# Substitutions in a minibinder against a c-type cytochrome

A tryptophan within a Cys-X-X-Cys-His heme-attachment motif marked the site on the target, a c-type cytochrome from a Bacteroidota bacterium. The binder was a helical miniprotein of 69 residues. All structures and outcomes here were computed predictions, and none was measured.

Target sequence: MQKKIKRSFALLTLSITPLLLGKVFTQQPDKVIPDKYTNLKNPLSTDAKNLAAGAKIYKKVCWTCHGDNGKGNGPGAREIKTPVADFNNPVVAGRTDGALFWWISYGGNDMQPYKDVLSKDEIWQIIIYIRKIQNK

Starting binder: LDELERQAEGMPPEYRKITRGFVRQLRVIRRAGELSAAGDPNAEMTPQELADALEMALKTYLAQLKKAQ

Structure prediction before any mutation:
Amino acid sequence: MQKKIKRSFALLTLSITPLLLGKVFTQQPDKVIPDKYTNLKNPLSTDAKNLAAGAKIYKKVCWTCHGDNGKGNGPGAREIKTPVADFNNPVVAGRTDGALFWWISYGGNDMQPYKDVLSKDEIWQIIIYIRKIQNK
Amino acid sequence: LDELERQAEGMPPEYRKITRGFVRQLRVIRRAGELSAAGDPNAEMTPQELADALEMALKTYLAQLKKAQ
Repeated sequence: MQKKIKRSFALLTLSITPLLLGKVFTQQPDKVIPDKYTNLKNPLSTDAKNLAAGAKIYKKVCWTCHGDNGKGNGPGAREIKTPVADFNNPVVAGRTDGALFWWISYGGNDMQPYKDVLSKDEIWQIIIYIRKIQNK
Repeated sequence: LDELERQAEGMPPEYRKITRGFVRQLRVIRRAGELSAAGDPNAEMTPQELADALEMALKTYLAQLKKAQ
């Protein structure tokens, strides 16, 4: 089998290229988060004021399901049929601040949307507090 | 809460989803309040914190209904 068999190397490279690009394009297997949200950066600094504000809003909005430690074992979590997210799960911890902002804003599964009842700054402050729970 | 959930069955699909979500949130908050009243150390919740959680759930529900119109 001479150098003409090396033509199969070109066939392998051609088939690999499209498949690799296709797999990379599907980075979010559950809900499709718009790219403009995924790429958002939290504009607020992590300081004591923003952290304290986030903790207060967290207690009002998130705590009953997610709990003090963010494990999804809050005192009302058993009323939710779908599993309440554990913030320390690697998939959740690996999400960008913008992805978390989108989830809190628009809700999903059994979580209510907060876009129209919390300001953008309040949602960012929740995320600052969530990152503290995650030790980030 | 059971009555509001039963009434949701007769609503158009978007309103039914919104109303079921509200009922579920109220059940979550009620359960947390029951455990707090029973002295559960993992469910400590002041009366003001309970009131704030209920108010937020109601405001969210009303906002969702308004947008669905």

Each round altered the parent, meaning the best design so far, and was compared with it. Substitutions were always in the binder.

Round 1. E44K reversed the charge of a loop residue that made a backbone hydrogen bond to target Lys59. The modeled complex suggested essentially unchanged binding, and the parent stayed. Lys44 kept the bond, which probably depended little on the side chain.

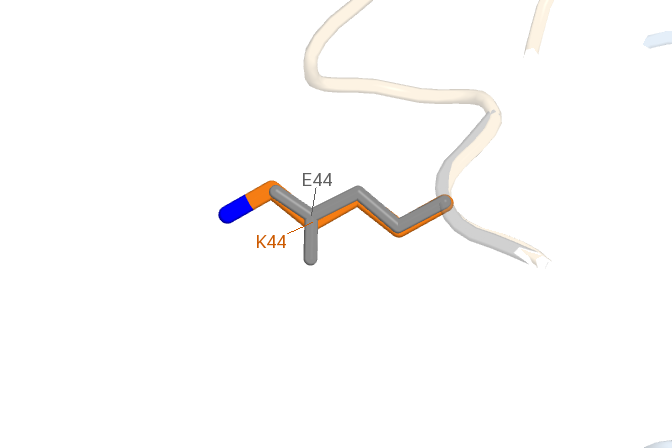
E44K, with the old side chain gray and the new one orange; target residues, otherwise blue, are too distant to be drawn. These views use one predicted model apiece and draw its polar contacts as dashes; some don't hold up in repeat predictions, and the text doesn't count them.

Round 2. A53Q lengthened a helix 3 residue that grazed target Lys60. This binder was predicted to bind more loosely and was dropped. Gln53 hydrogen-bonded to the backbone of target Lys59 and Lys60, and both bonded to and pressed against Thr64. Burying an amide there may have cost more than the bonds repaid.

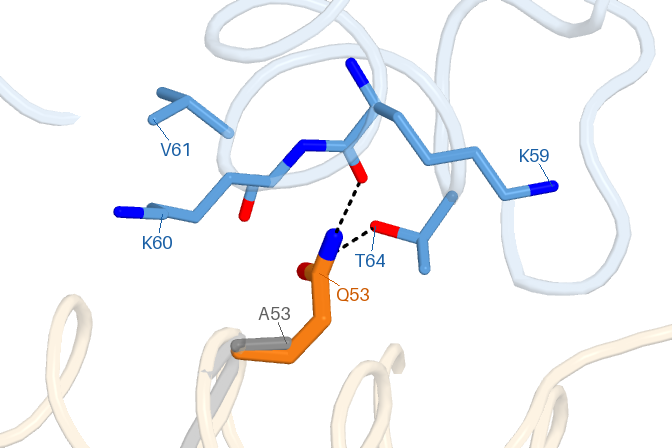
A53Q with target Lys59, Lys60, Val61 and Thr64.

Round 3. F22Y, M56K and T60S came together. Binder Phe22 had brushed target Gln112, Met56 had rested on target Lys60, Tyr114 and Val117, and Thr60 on target Gln112 and Pro113. With these substitutions, the computed interaction was severely undermined, and the parent stood. No reliable pose emerged. A charge at position 56, in a partly hydrophobic patch beside a target lysine, was a plausible but unisolated cause.

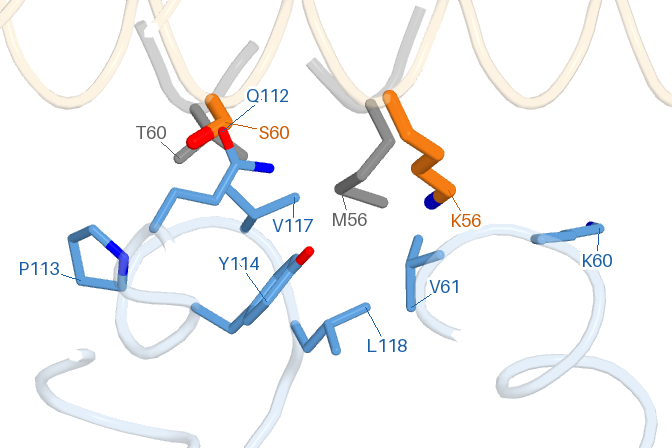
M56K and T60S with target Lys60, Gln112, Pro113, Tyr114 and Val117.

Round 4. R24K replaced a helix 2 arginine that lay against target Ile80 and Asp110, forming a salt bridge with the latter. Predicted binding stayed about where it was, and Arg24 remained. Lysine reproduced these contacts, so the guanidinium group seemed dispensable.

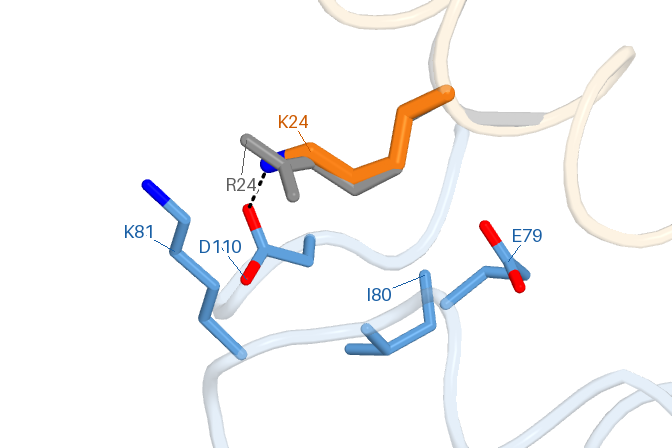
R24K with target Glu79, Ile80, Lys81 and Asp110.

Round 5. A32I enlarged a helix 2 alanine seated on target Thr64 and Pro75. It made modeled binding much weaker and was discarded. Ile32 touched the same pair, but binder Val28 slid from target Thr64 and Gly76 toward Glu79, which binder Arg27 no longer touched. The branched side chain probably wedged the helix out of its close fit.

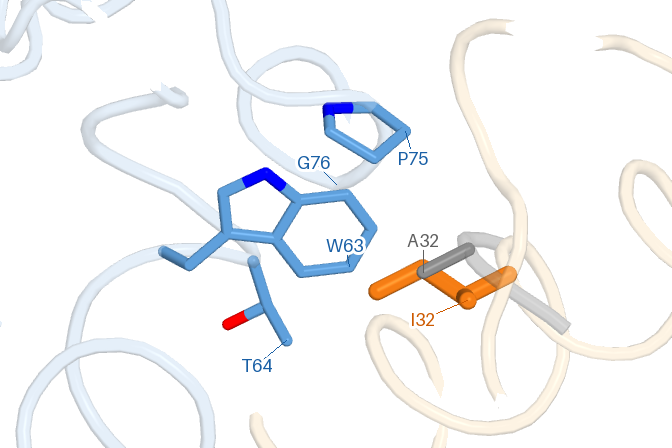
A32I with target Trp63, Thr64, Pro75 and Gly76.

Round 6. A53K replaced the alanine that skimmed target Lys60. The prediction was stronger binding, and this design became the parent. Lys53 hydrogen-bonded to the target's Lys59 backbone and lay against Trp63. The pose shifted, giving binder Glu49 a salt bridge to target Lys59 and lifting binder Ala32 off target Thr64. Lysine apparently offered both a hydrocarbon stem for the aromatic ring and an amine for the backbone carbonyl.

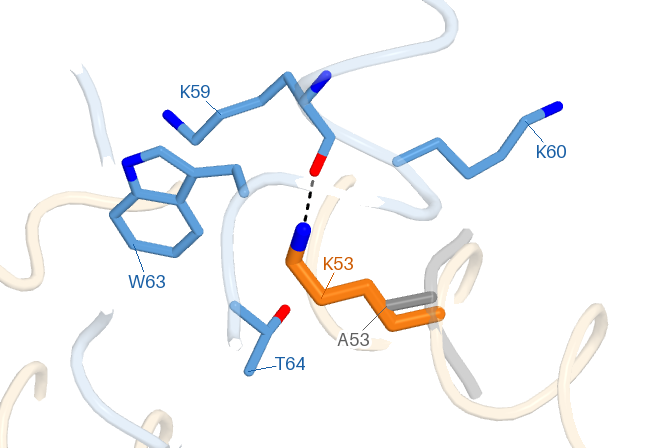
A53K with target Lys59, Lys60, Trp63 and Thr64.

Round 7. E44K recurred on the new parent, where Glu44 still made its backbone bond to target Lys59. The modeled complex suggested no real change in binding, so it was not kept. The bond survived a shift in pose, again implying that this side chain mattered little.

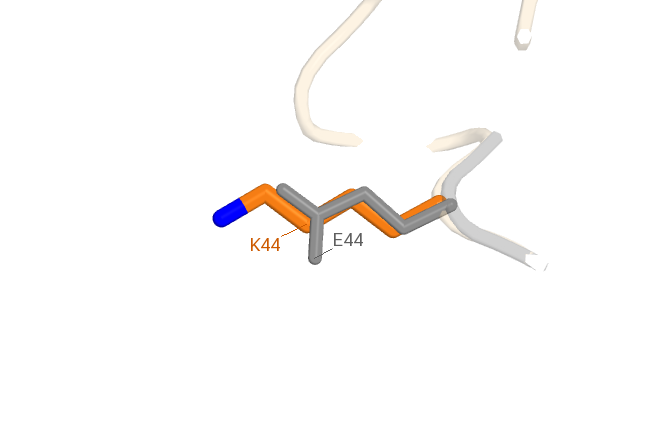
E44K, with no target residue near enough to be drawn.

Round 8. Q7A, E44K and T60M were combined. Binder Gln7, in helix 1, had no lasting target contact, Glu44 bonded to target Lys59, and Thr60 touched target Gln112 and Pro113. The variant was predicted to bind more tightly, and all three were carried forward. Met60 reached target Gln112, Tyr114 and Val117 in a shifted pose, while binder Gln25 and Gln64 eased off the target. Contacts at positions 7 and 44 were unchanged. Hydrophobic packing by methionine was a plausible explanation, though never tested alone.

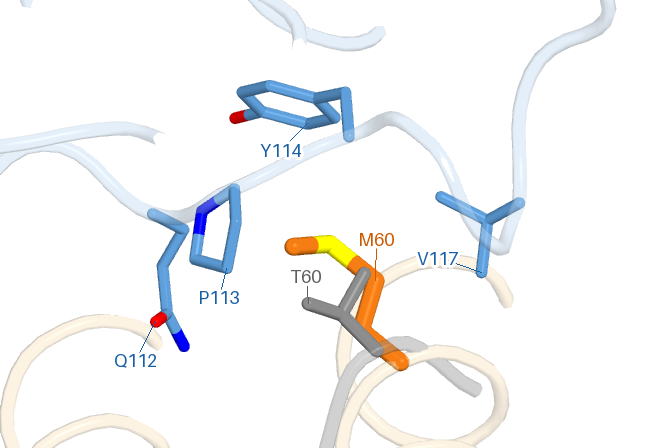
T60M with target Gln112, Pro113, Tyr114 and Val117.

Round 9. Q25K, E49R and Q64L changed two glutamines lightly touching the target loop around Gln112, and the glutamate paired with target Lys59. Together they badly undermined the predicted interaction and were dropped. Arg49 turned to target Trp63 and formed a salt bridge with Asp68, while binder Lys44 and Lys53 both lost their bonds to target Lys59. Positions 25 and 64 stayed marginal, so the disrupted Lys59 network was the likeliest cause.

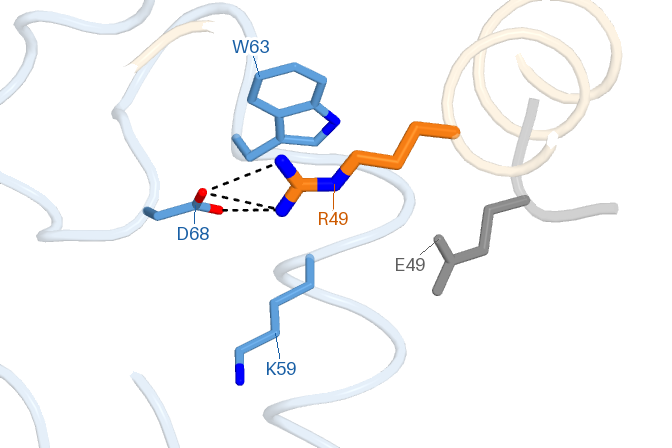
E49R with target Lys59, Trp63 and Asp68.

Round 10. A43M, D52T and M60R altered a loop alanine on target Pro75, an aspartate grazing target Lys60, and the methionine on target Gln112, Tyr114 and Val117. Computed binding got much worse, and the parent stayed. The binder could not be placed with confidence. Arginine may have suited the hydrophobic patch poorly, but bulk at position 43 could also have contributed.

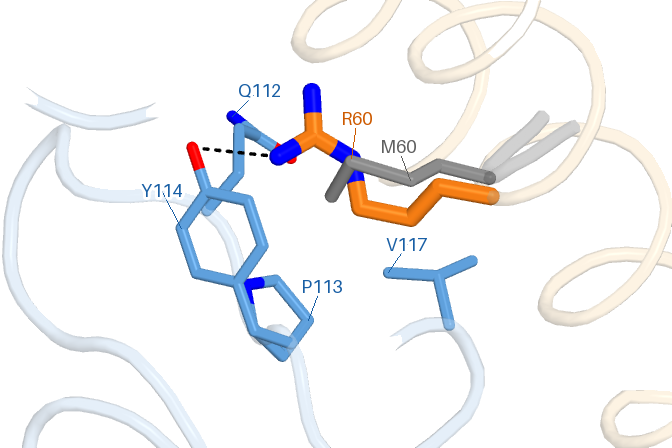
M60R with target Gln112, Pro113, Tyr114 and Val117.

Round 11. G21T, V28Y and M60L came together. Binder Gly21 had skimmed target Gln112, Val28 had nestled among target Thr64, Cys65, Gly76 and Ile80, and Met60 had covered the target's Tyr114 patch. The set made predicted binding weaker and was not kept. Leu60 retained methionine's partners, and Thr21 met target Gln112. Tyr28 traded target Thr64 and Gly76 for Glu79, while binder Arg24 lost its packing. The ring was perhaps too large for valine's niche.

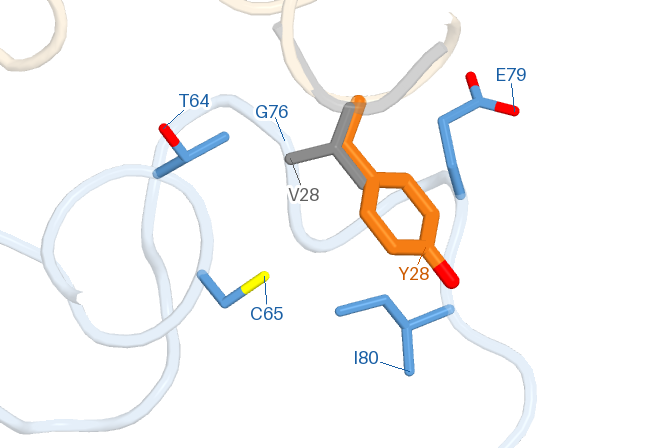
V28Y with target Thr64, Cys65, Gly76, Glu79 and Ile80.

Round 12. R24M, P47E and E49D changed the arginine on target Ile80 and Asp110, a proline without steady contact, and the glutamate bridging to target Lys59. On this prediction, binding would be far weaker, so the parent stood. Met24 kept the packing without the salt bridge, Glu47 made no lasting contact, and Asp49 scarcely reached target Lys59. Either lost salt bridge, or the removal of proline from helix 3, could have mattered.

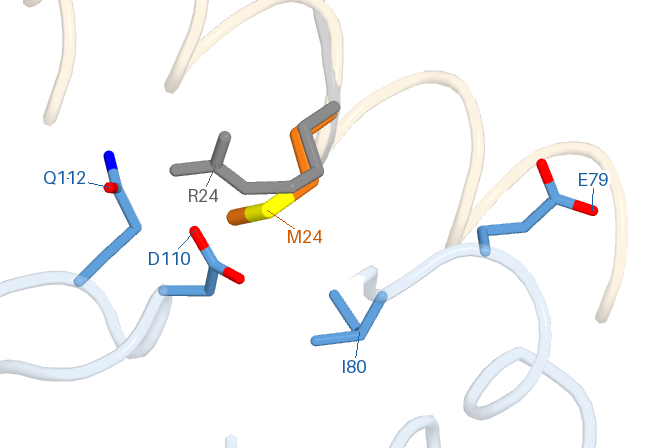
R24M with target Glu79, Ile80, Asp110 and Gln112.

Round 13. K53R replaced the lysine engaging target Trp63 and the Lys59 backbone. The modeled complex suggested looser binding, and lysine stayed. Arg53 bonded to and leaned on target Thr64 instead, and binder Glu49 lost its salt bridge. Positive charge alone seemed insufficient: like glutamine earlier, arginine settled on Thr64 and missed Trp63.

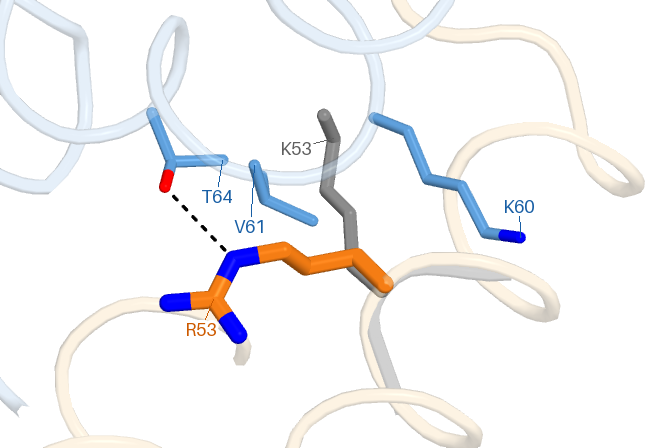
K53R with target Lys60, Val61 and Thr64.

Round 14. R27N, R31E and A32L altered helix 2, where both arginines touched target Glu79, Arg31 also met target Gly76, and Ala32 sat on target Pro75. This binder was predicted to bind far more loosely and was discarded. No dependable pose was available to explain why. Repulsion from target Glu79 and crowding at binder position 32 were both plausible.

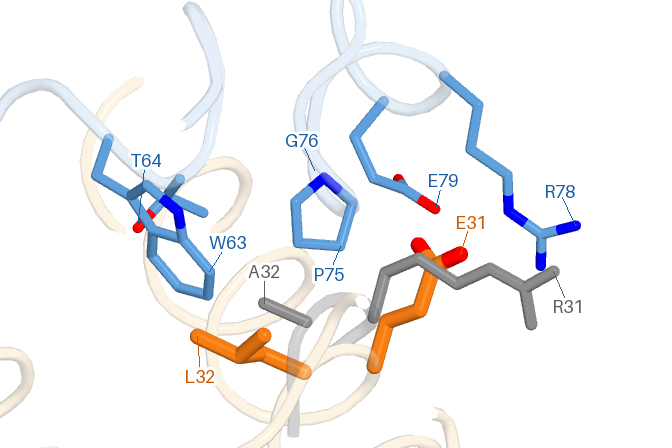
R31E and A32L with target Thr64, Pro75, Gly76, Arg78 and Glu79.

Round 15. Q25D, A32L and K53Y replaced a glutamine brushing target Gln112 and Tyr114, the alanine on target Pro75, and the lysine on target Lys59 and Trp63. The modeled interaction was greatly undermined, and none was kept. Asp25 bonded to target Gln112, Tyr53 moved onto target Val61 and Thr64, and Leu32 also met Thr64. Binder Val28 lost target Thr64 and Ile80. This echoed the apparent crowding from A32I, although losing Lys53 probably hurt too.

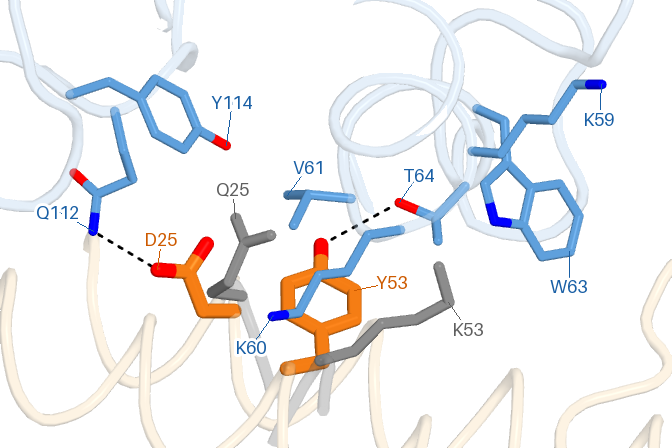
K53Y and Q25D with target Lys59, Val61, Trp63, Thr64 and Gln112.

Round 16. G21P replaced the helix 2 glycine that just reached target Gln112. Predicted binding got worse, and glycine remained. Pro21 sat more fully against Gln112, so the contacts did not explain the loss. Proline may have distorted the helix.

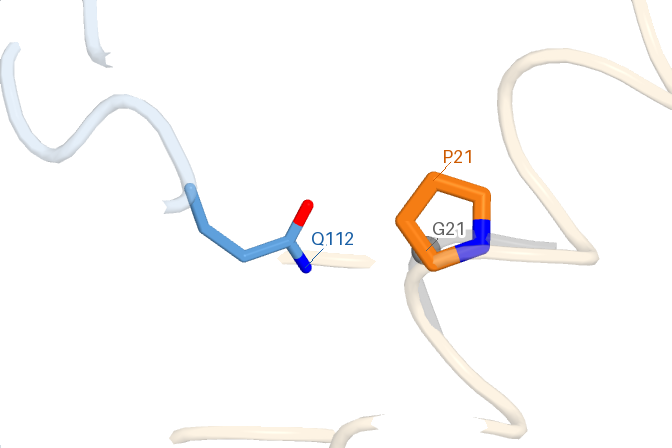
G21P with target Gln112.

Round 17. R24M, now alone, replaced the arginine lying on target Ile80 and paired with Asp110. It made computed binding stronger and was kept. Met24 touched both residues without a salt bridge, while binder Gln25 gained packing and Gln64 a hydrogen bond, both with target Gln112. Since lysine had merely matched arginine, a nonpolar chain seemed to suit Ile80 better. The loss in round 12 therefore probably involved P47E, E49D or both.

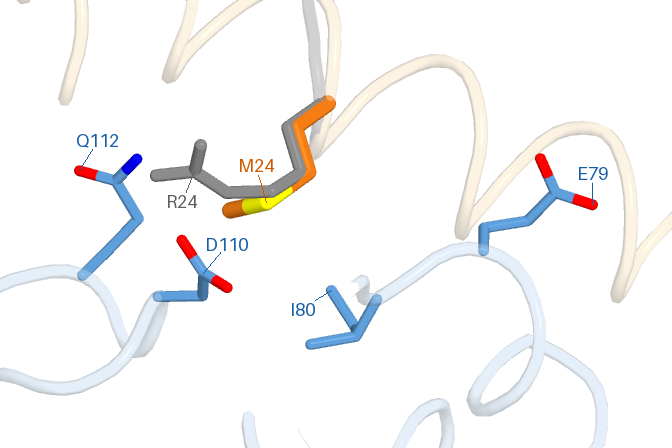
R24M with target Glu79, Ile80, Asp110 and Gln112.

The best design was that of round 17, carrying Q7A, R24M, E44K, A53K and T60M. It was predicted to bind far better than the start, with a confidently modeled interface.

Final binder: LDELERAAEGMPPEYRKITRGFVMQLRVIRRAGELSAAGDPNAKMTPQELADKLEMALKMYLAQLKKAQ

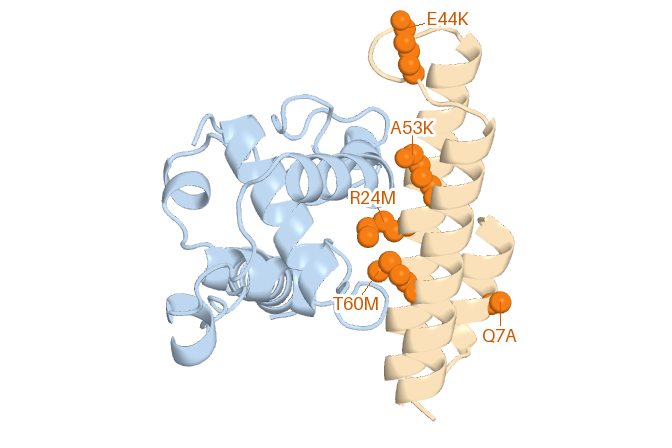
The final complex, with the target pale blue, the binder pale orange and the side chains changed from the start as orange spheres.

On binder helix 3, the predictions favored lysine at 53, reaching target Trp63 and the Lys59 backbone, with glutamate at 49 pairing with that same target lysine. The better designs also had methionines at 56 and 60, covering target Val61, Tyr114 and Val117. On helix 2, they favored methionine at 24 against target Ile80 and compact residues at 21, 28 and 32, while the arginines at 27 and 31 stayed beside target Glu79. Loop position 44 accepted either charge.

The predictions disfavored proline at 21, isoleucine at 32, and glutamine or arginine at 53. Combined substitutions argued, less certainly, against positive charge at 56 or 60, a large ring at 28, an acid at 31, and shortening or reversing the charge of Glu49.